# Side-chain replacements in a minibinder against a TetR-type protein

The target is an HTH tetR-type domain-containing protein from Alphaproteobacteria, and the sequence used may represent one domain of it. Its site is a largely helical surface with adjoining loops, combining nonpolar side chains with several arginines.

Target sequence: MPPPKPNEAEKKTKPTRRRGAALEKVLLEVAWEQLAAVGYRNFTMEAVADGARTSRSVIYRRWASRAELASAAIASHLAQDPIEMPDLGCLRDELLCVLQQSMDRGAFTAGVMARDMVDIYRETGTTPAALREAIMGTEGELLNRMIERAISRGELSGEGLTPRIISLARDLLRHEQFMTMSPPPHSVIVEILDDIVMPLLTRRS

Starting binder sequence: DGEYDSYFFIALISFFEQYGMDDDEEEALEDLFKNGDFTPESMRKFLEKFMEEHPDNFEDMSPDELFEEVMLVLFMVYLLL

This is the structural model for those sequences.
Amino acid sequence: MPPPKPNEAEKKTKPTRRRGAALEKVLLEVAWEQLAAVGYRNFTMEAVADGARTSRSVIYRRWASRAELASAAIASHLAQDPIEMPDLGCLRDELLCVLQQSMDRGAFTAGVMARDMVDIYRETGTTPAALREAIMGTEGELLNRMIERAISRGELSGEGLTPRIISLARDLLRHEQFMTMSPPPHSVIVEILDDIVMPLLTRRS
Amino acid sequence: DGEYDSYFFIALISFFEQYGMDDDEEEALEDLFKNGDFTPESMRKFLEKFMEEHPDNFEDMSPDELFEEVMLVLFMVYLLL
């Protein structure tokens, strides 16, 4: 049982305010554990506060509802095994890597989360766009940063890139999976990238 | 071969497990996915048979309501991809 080391915080001019981010992470971990254990229908802000040994007001200050807390917990859980964006020197290979990672990691978690997300969707009355942003928003940011890096490397001009062009690979793969009810083969991912997405991304270069 | 790793199939298995799905029923659902016969009519026939085999679980639910639950599960999987 090692004692804490309180004196290390005294070397800073503004100690202790970093506790907010660390506390939020703990709250989301406890929330995820509660959600996994009891499901969304039995999920309460009070149980999360008790499990984190904090007050309900601390939780409500950060999340206005149990739906917001549950969505954040799911998002935080997904972020613990993030998709890695290696620097491979070209956008095409980086995109292929990211898309393949997305296909490889999702099946088990999506099945479990999809059931809870139905109850969240019903309770909140939110839009599909808002729900996806709450859960998967960091994926969109990754794609934008990949594009920005490709532009800085001179692979793309950036001219004429719209949100739909930027999201096209994901949108086509999502459509493929839904319409076939099957994981896309690697060859389909390659076809989408090489025959459609990359030509559109690079045609103004 | 009978293996199938669709997120959609996995999500539906998880959903039906709460209602007591057995191995034969799982195989029947898998056959819908393998044969490309995943239509509203084939799914409704599956649901009606499933509800007949599990009557205590569906005393307050109609086949149309169960079909709506299934479609919402598939929609949530779509959103997460």

All structures and binding changes described here were predicted by computation, not observed experimentally. Each round made replacements in the best binder so far, the working design, and was compared with it. Replacements came in pairs, so explanations for either one are inferences. Residues numbered above 100 belong to the target, and the rest to the 81-residue binder unless stated otherwise.

## Both ends of the binder

Round 1 tested p.Ser6Gln + p.Leu79Pro. Ser6, in a loop, hydrogen-bonded to the target's Met181 backbone, while Leu79, in helix 4, lay against Pro128 and made a backbone hydrogen bond to Arg132. The variant underperformed in silico and was discarded. It could not be placed reliably on the target, possibly because proline, lacking an amide hydrogen, disrupted the helix.

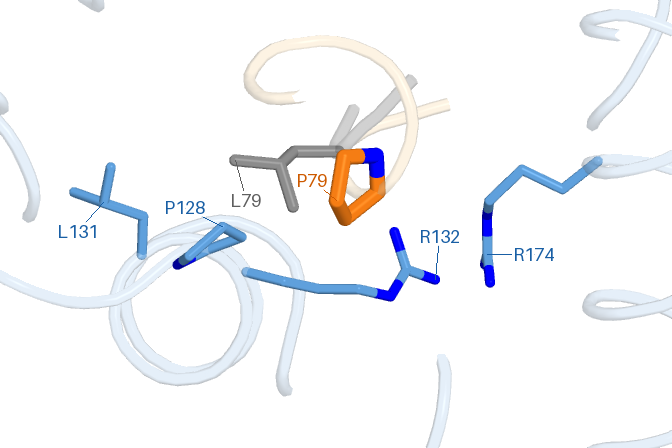
p.Leu79Pro beside target Pro128, Leu131, Arg132 and Arg174, with the old side chain gray, the new one orange and target residues blue, as in all close-ups. Here and below, any dashes link polar atoms that lie close in one sampled model; the text goes by what most predictions agree on, which may be fewer bonds.

Round 2 introduced p.Tyr4His + p.Gln18Ala. Loop residue Tyr4 grazed target Met181 and Ser182, and Gln18, in helix 1, grazed Arg115. Predicted performance was about level, so the working design stayed. His4 rested on Pro183 and Ala18 remained marginal, suggesting that neither original side chain contributed much.

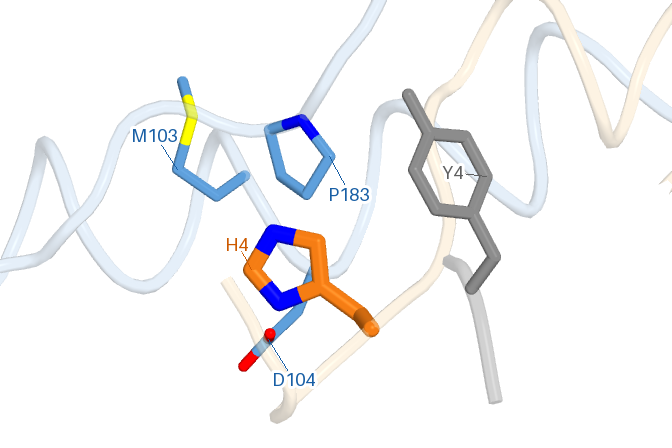
p.Tyr4His near target Met103, Asp104 and Pro183, with the old binder laid onto the new pose.

In round 3, p.Val77Met + p.Tyr78Trp altered helix 4, where Val77 skimmed target Ala114 and Tyr78 lay against Arg174 and Phe178. The pair roughly matched the working design in silico and was not kept. Met77 reached Ala110, Met113 and Ala114, while Trp78 met Met181 and hydrogen-bonded to the Phe178 backbone. Losses elsewhere, including binder Met76's contact with Met117, may have offset these gains.

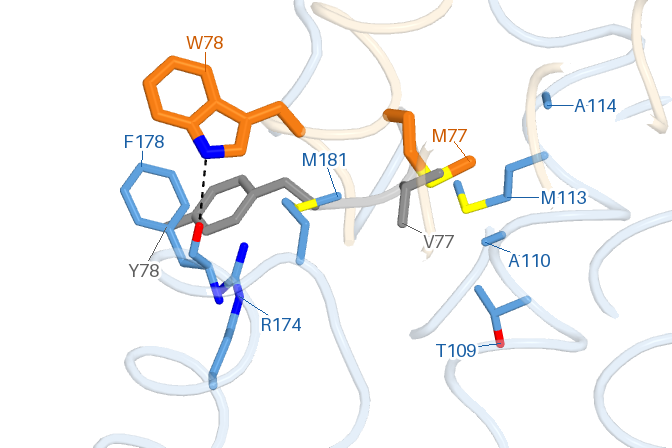
p.Val77Met + p.Tyr78Trp among target Ala110, Met113, Ala114, Phe178 and Met181.

Round 4 combined p.Ser14Asn + p.Leu79Val. Ser14, in helix 1, made a backbone hydrogen bond to target Arg115, and Leu79 engaged Pro128 and Arg132. This variant outperformed the starting binder in silico and became the working design. Asn14 hydrogen-bonded to the Gly111 backbone, Val79 preserved leucine's contacts, and binder Leu80 gained a backbone bond to Arg132. The shorter valine may have let the helix end settle more favorably.

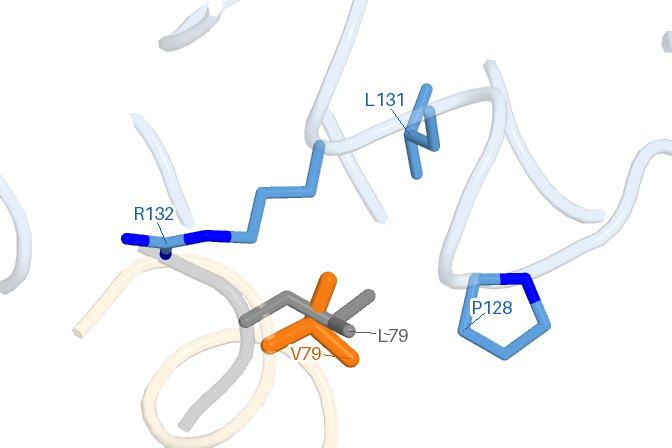
p.Leu79Val beside target Pro128, Leu131 and Arg132.

## Helix 4 and the approach to helix 1

Round 5 applied p.Glu69Arg + p.Phe75Met to helix 4. Glu69 formed a salt bridge with target Arg122, and Phe75 lay against Tyr121 and Pro128. In silico the pair underperformed, and it was dropped. Arg69 put positive charge beside Arg122, probably turning attraction into repulsion, and Met75 retained only Tyr121.

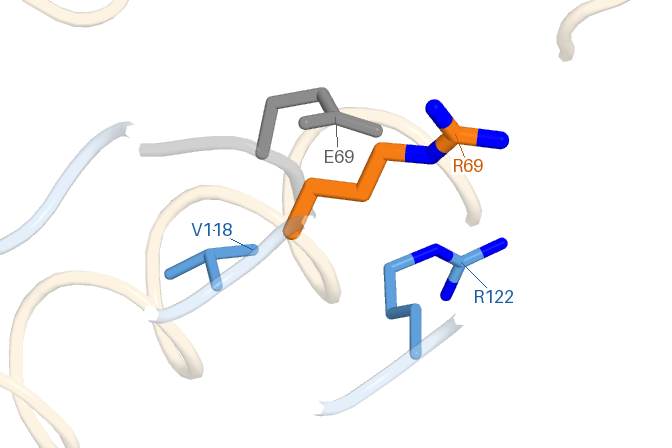
p.Glu69Arg near target Val118 and Arg122.

Round 6 examined p.Val73Met + p.Met76Gly. Val73 only brushed target Ala114 and Val118, whereas Met76 nestled among Ala114, Met117, Val118, Tyr121 and Leu131. The working design outperformed this variant in silico and was retained. Met73 reached Ala114, but Gly76 held no lasting contact, likely leaving a hydrophobic pocket empty.

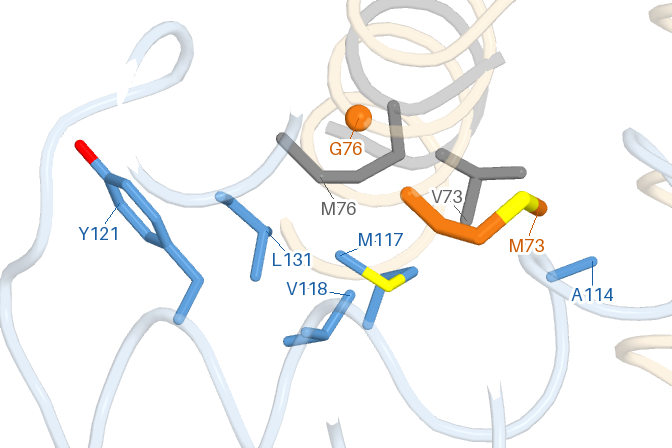
p.Val73Met + p.Met76Gly facing target Ala114, Met117, Val118, Tyr121 and Leu131.

Round 7 paired p.Tyr7His + p.Val73Trp. Tyr7, in helix 1, hydrogen-bonded to the target's Met103 backbone and touched Gly106, Ala107, Ala110 and Gln177; Val73 skimmed Ala114 and Val118. The result underperformed in silico and was set aside. His7 hydrogen-bonded to Gln177 and the Ala107 backbone but lost Met103 and Ala110, while Trp73 met Ala114 and Arg115. These contacts did not clearly explain the decline.

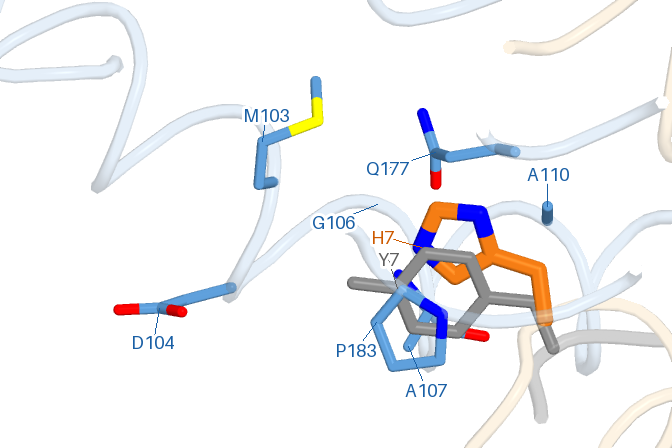
p.Tyr7His near target Met103, Gly106, Ala107, Ala110 and Gln177.

Round 8 brought p.Ser6Asn + p.Val73Thr, replacing the serine bonded to the target's Met181 backbone and the valine skirting Ala114 and Val118. Outperforming the working design in silico, the variant took its place. Asn6 kept the hydrogen bond and added Pro183, and binder Tyr4 settled against Met103, Asp104 and Pro183. Thr73 stayed marginal, so a better-seated amino-terminal loop was a plausible explanation.

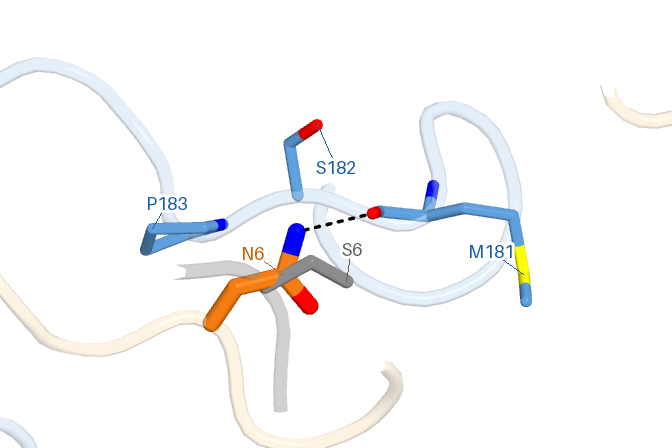
p.Ser6Asn beside target Met181, Ser182 and Pro183.

Round 9 tested p.Leu72Tyr + p.Val77Glu in helix 4. Leu72 rested on target Val118 and Tyr121, and Val77 on Ala110. The variant underperformed severely in silico and was discarded. No dependable pose emerged; burying glutamate's charge against a nonpolar surface, or crowding by tyrosine, could have been responsible.

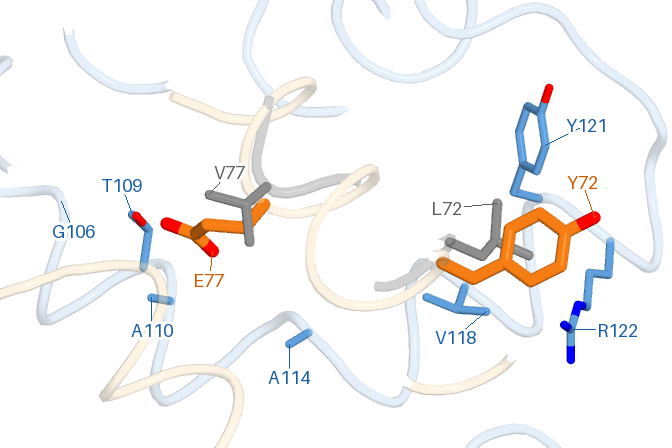
p.Leu72Tyr + p.Val77Glu near target Ala110, Ala114, Val118 and Tyr121.

In round 10, p.Gln18Tyr + p.Met76Tyr replaced a glutamine grazing the target's Arg41 and Arg115 and the methionine in the pocket between Ala114 and Leu131. The pair underperformed by a wide margin in silico and was not kept. The pose shifted, leaving Tyr76 against Tyr121 alone and Tyr18 brushing target Val38 and Gly39. A rigid ring probably could not follow the pocket as flexible methionine had.

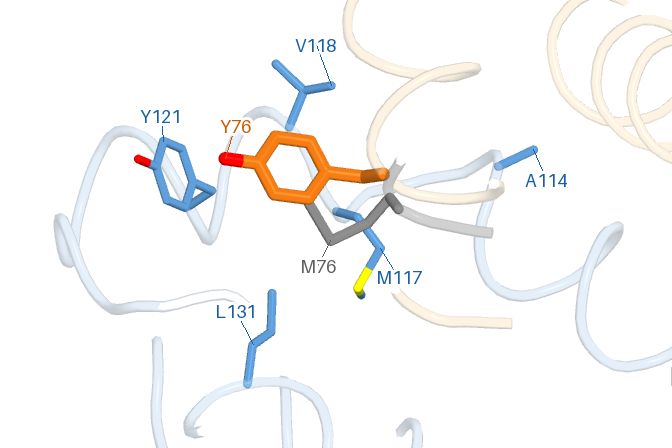
p.Met76Tyr facing target Ala114, Met117, Val118, Tyr121 and Leu131.

Round 11 introduced p.Glu69Ser + p.Leu74Asp. Glu69 paired with target Arg122, and Leu74, also in helix 4, leaned on Met181. The working design far outperformed the variant in silico and remained. The binding position became uncertain, plausibly because serine could not form the salt bridge and aspartate put charge at a hydrophobic contact.

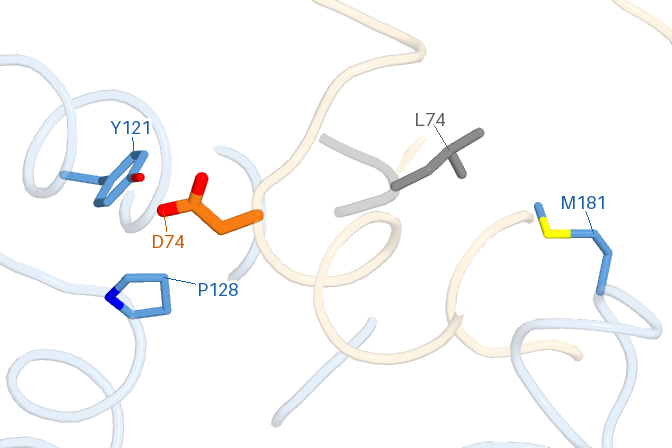
p.Leu74Asp with target Tyr121, Pro128 and Met181, the variant laid onto the earlier design's pose.

Round 12 combined p.Tyr7Pro + p.Val77Ala. Tyr7 bonded to the target's Met103 backbone and covered Gly106 and Ala107, while Val77 touched Ala110. The pair outperformed the working design in silico and was carried forward. Pro7 met Gly106, Ala110 and Pro183, and Ala77 kept Ala110. Although Tyr4 lost its contacts, binder Ile10 reached Val112, and Leu80 and Leu81 gained backbone bonds to Thr109 and Arg174, respectively. Smaller side chains may have allowed a closer approach, and proline is often tolerated at a helix start.

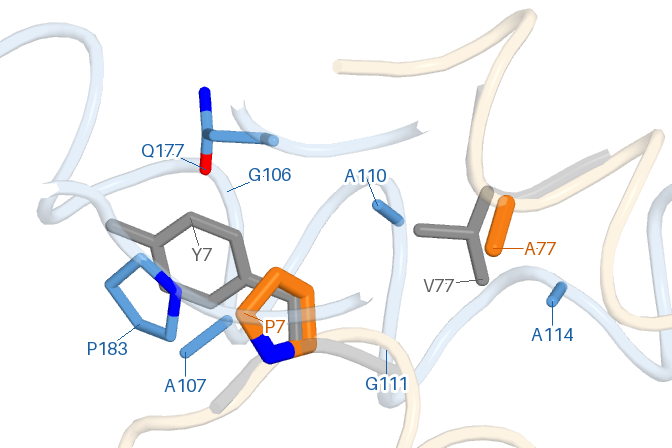
p.Tyr7Pro + p.Val77Ala near target Gly106, Ala107, Ala110 and Pro183.

Round 13 applied p.Val79Asn + p.Leu80Tyr at the end of helix 4. Val79 engaged target Pro128 and Arg132, and Leu80 lay against Thr109, Ala110 and Met117. In silico this variant underperformed sharply, and it was dropped. Asn79 added a bond to the Pro128 backbone and Tyr80 extended to Leu131, Ile135 and Met136, but Met76 lost Leu131. Burying polar groups and disturbing Met76 perhaps cost more than the added contacts returned.

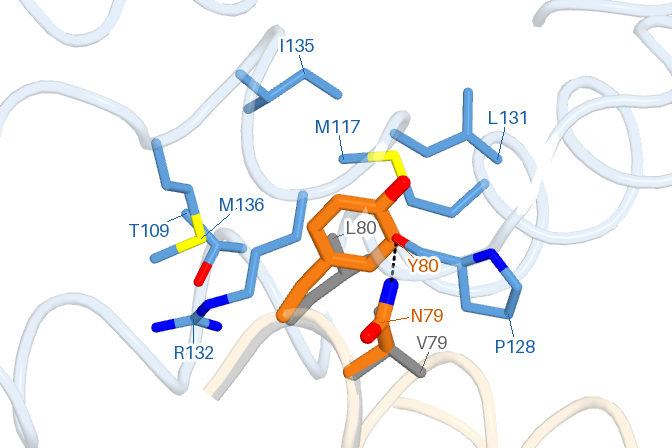
p.Val79Asn + p.Leu80Tyr among target Pro128, Leu131, Arg132, Ile135 and Met136.

## Around target Arg115, Ala110 and Phe178

Round 14 examined p.Phe15Leu + p.Gln18Glu in helix 1. Phe15 scarcely reached target Arg115, while Gln18 now rested on it and hydrogen-bonded to target Arg41. The variant outperformed its parent in silico and became the working design. Leu15 lay against Arg115, and Glu18 formed salt bridges with both arginines. Arg115 also gained a salt bridge from Glu69 and a hydrogen bond from Thr73, suggesting better charge complementarity across both binder helices.

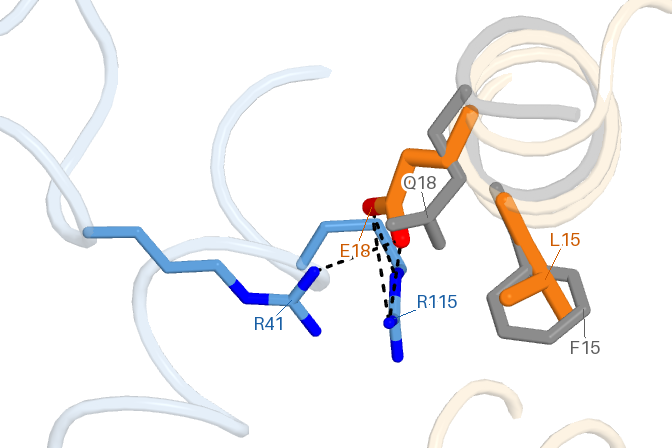
p.Phe15Leu + p.Gln18Glu beside target Arg41 and Arg115.

Round 15 paired p.Glu18Asp + p.Ala77Tyr. Glu18 bridged the target's Arg41 and Arg115, and Ala77 faced Ala110. The pair underperformed markedly in silico and was set aside. The shorter Asp18 held only Arg115. Tyr77 spread over Thr109, Ala110 and Met113, apparently displacing helix 1, since binder Ile10 lost Gly111 and Val112.

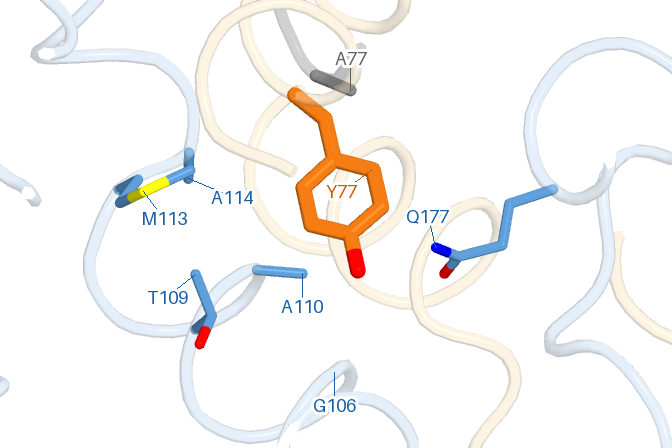
p.Ala77Tyr near target Thr109, Ala110 and Met113.

In round 16, p.Thr73Tyr + p.Ala77Trp replaced the threonine bonded to target Arg115 and the alanine against Ala110. This variant fell far behind, underperforming in silico, and was discarded. Tyr73 exchanged the Arg115 bond for one to the Gly111 backbone, while Trp77 reached Ala107, Phe178 and Met181. Pro7 lost Ala110 and Phe8 lost Gln177, consistent with large rings crowding helix 1.

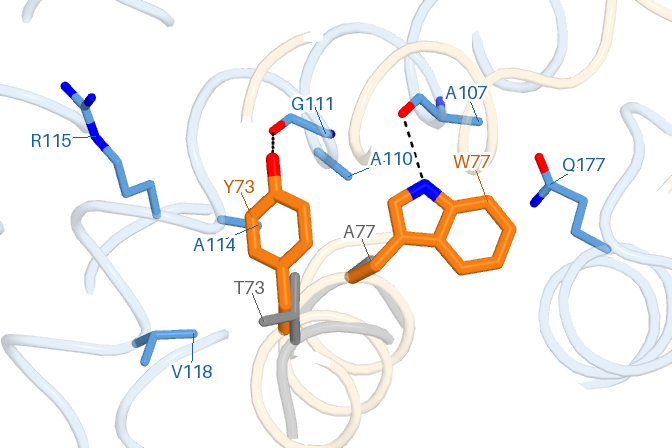
p.Thr73Tyr + p.Ala77Trp among target Ala107, Ala110, Gly111, Ala114 and Arg115.

Round 17 restored the starting residues with p.Leu15Phe + p.Val79Leu. Leu15 lay on target Arg115, and Val79 engaged Pro128 and Arg132. The reversion underperformed in silico and was not kept. Leu79 added Leu131, but Phe15 only grazed Arg115, which lost its bonds to Glu69 and Thr73. Leucine at position 15 therefore seemed to support that network.

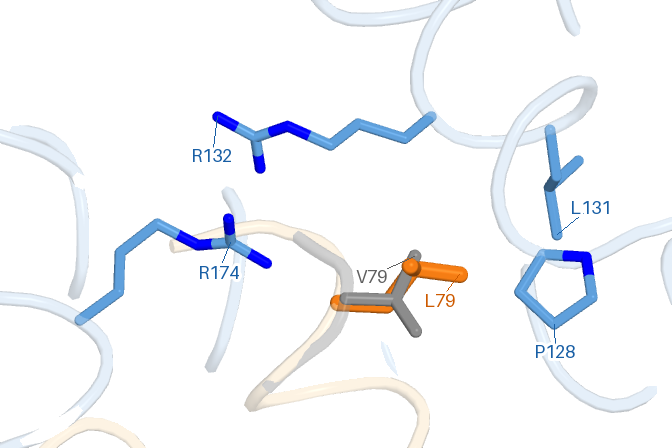
p.Val79Leu beside target Pro128, Leu131, Arg132 and Arg174.

Round 18 tested p.Gly2Val + p.Phe8Ile. Loop residue Gly2 had no persistent target contact, whereas Phe8, in helix 1, covered Gln177, Phe178 and Met181. The working design outperformed this pair in silico and stayed. Val2 remained unengaged and Ile8 kept only Met181, so the missing aromatic surface was the likelier cause.

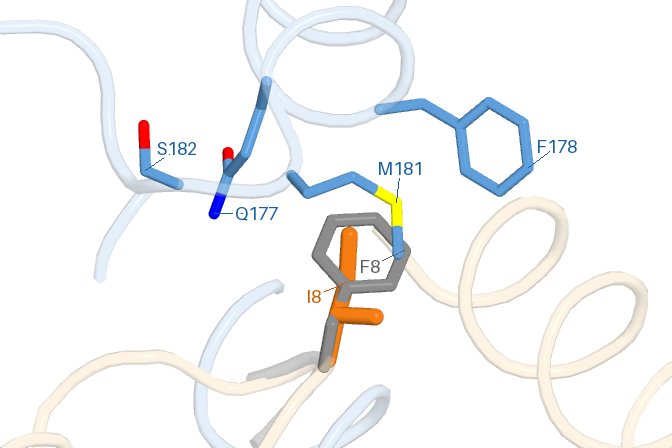
p.Phe8Ile near target Gln177, Phe178, Met181 and Ser182.

## The resulting interface

The best design came from round 14 and carried p.Ser6Asn + p.Tyr7Pro + p.Ser14Asn + p.Phe15Leu + p.Gln18Glu + p.Val73Thr + p.Val77Ala + p.Leu79Val. It far outperformed the starting binder in silico, with a confidently predicted interface.

Final binder sequence: DGEYDNPFFIALINLFEEYGMDDDEEEALEDLFKNGDFTPESMRKFLEKFMEEHPDNFEDMSPDELFEEVMLTLFMAYVLL

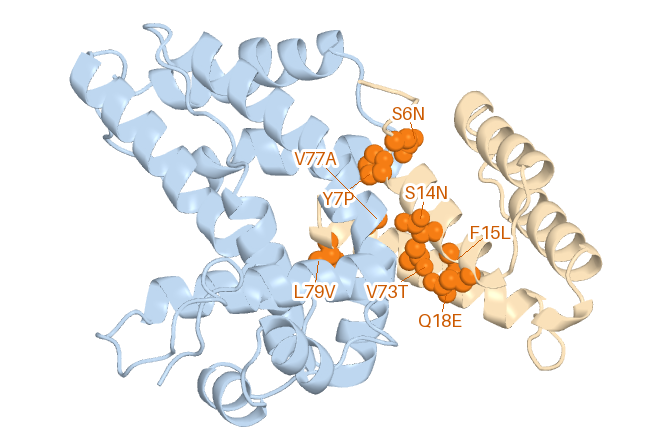
The final complex, with the target pale blue, the binder pale orange and side chains that differ from the start as orange spheres.

The predictions favored a hydrophobic center: flexible Met76 in the target's Met117, Val118, Tyr121 and Leu131 pocket, flanked by Leu72 and Phe75, with aromatic Phe8 and Tyr78 against Phe178 and Leu74 against Met181. Compact Pro7 and Ala77 suited the surface around Ala110, Val79 suited Pro128, and Asn6 supplied a hydrogen bond to the Met181 backbone. The target's Arg41, Arg115 and Arg122 were best met by glutamates at binder positions 18 and 69, supported by Leu15 and Thr73.

They disfavored pairs that put positive charge at 69, acids at 74 or 77, glycine at 76, proline or asparagine at 79, or large rings at 72, 73, 76, 77 or 80. Extra contacts from bulky side chains repeatedly failed to improve predicted binding, whereas the favored designs combined close fit with complementary charge.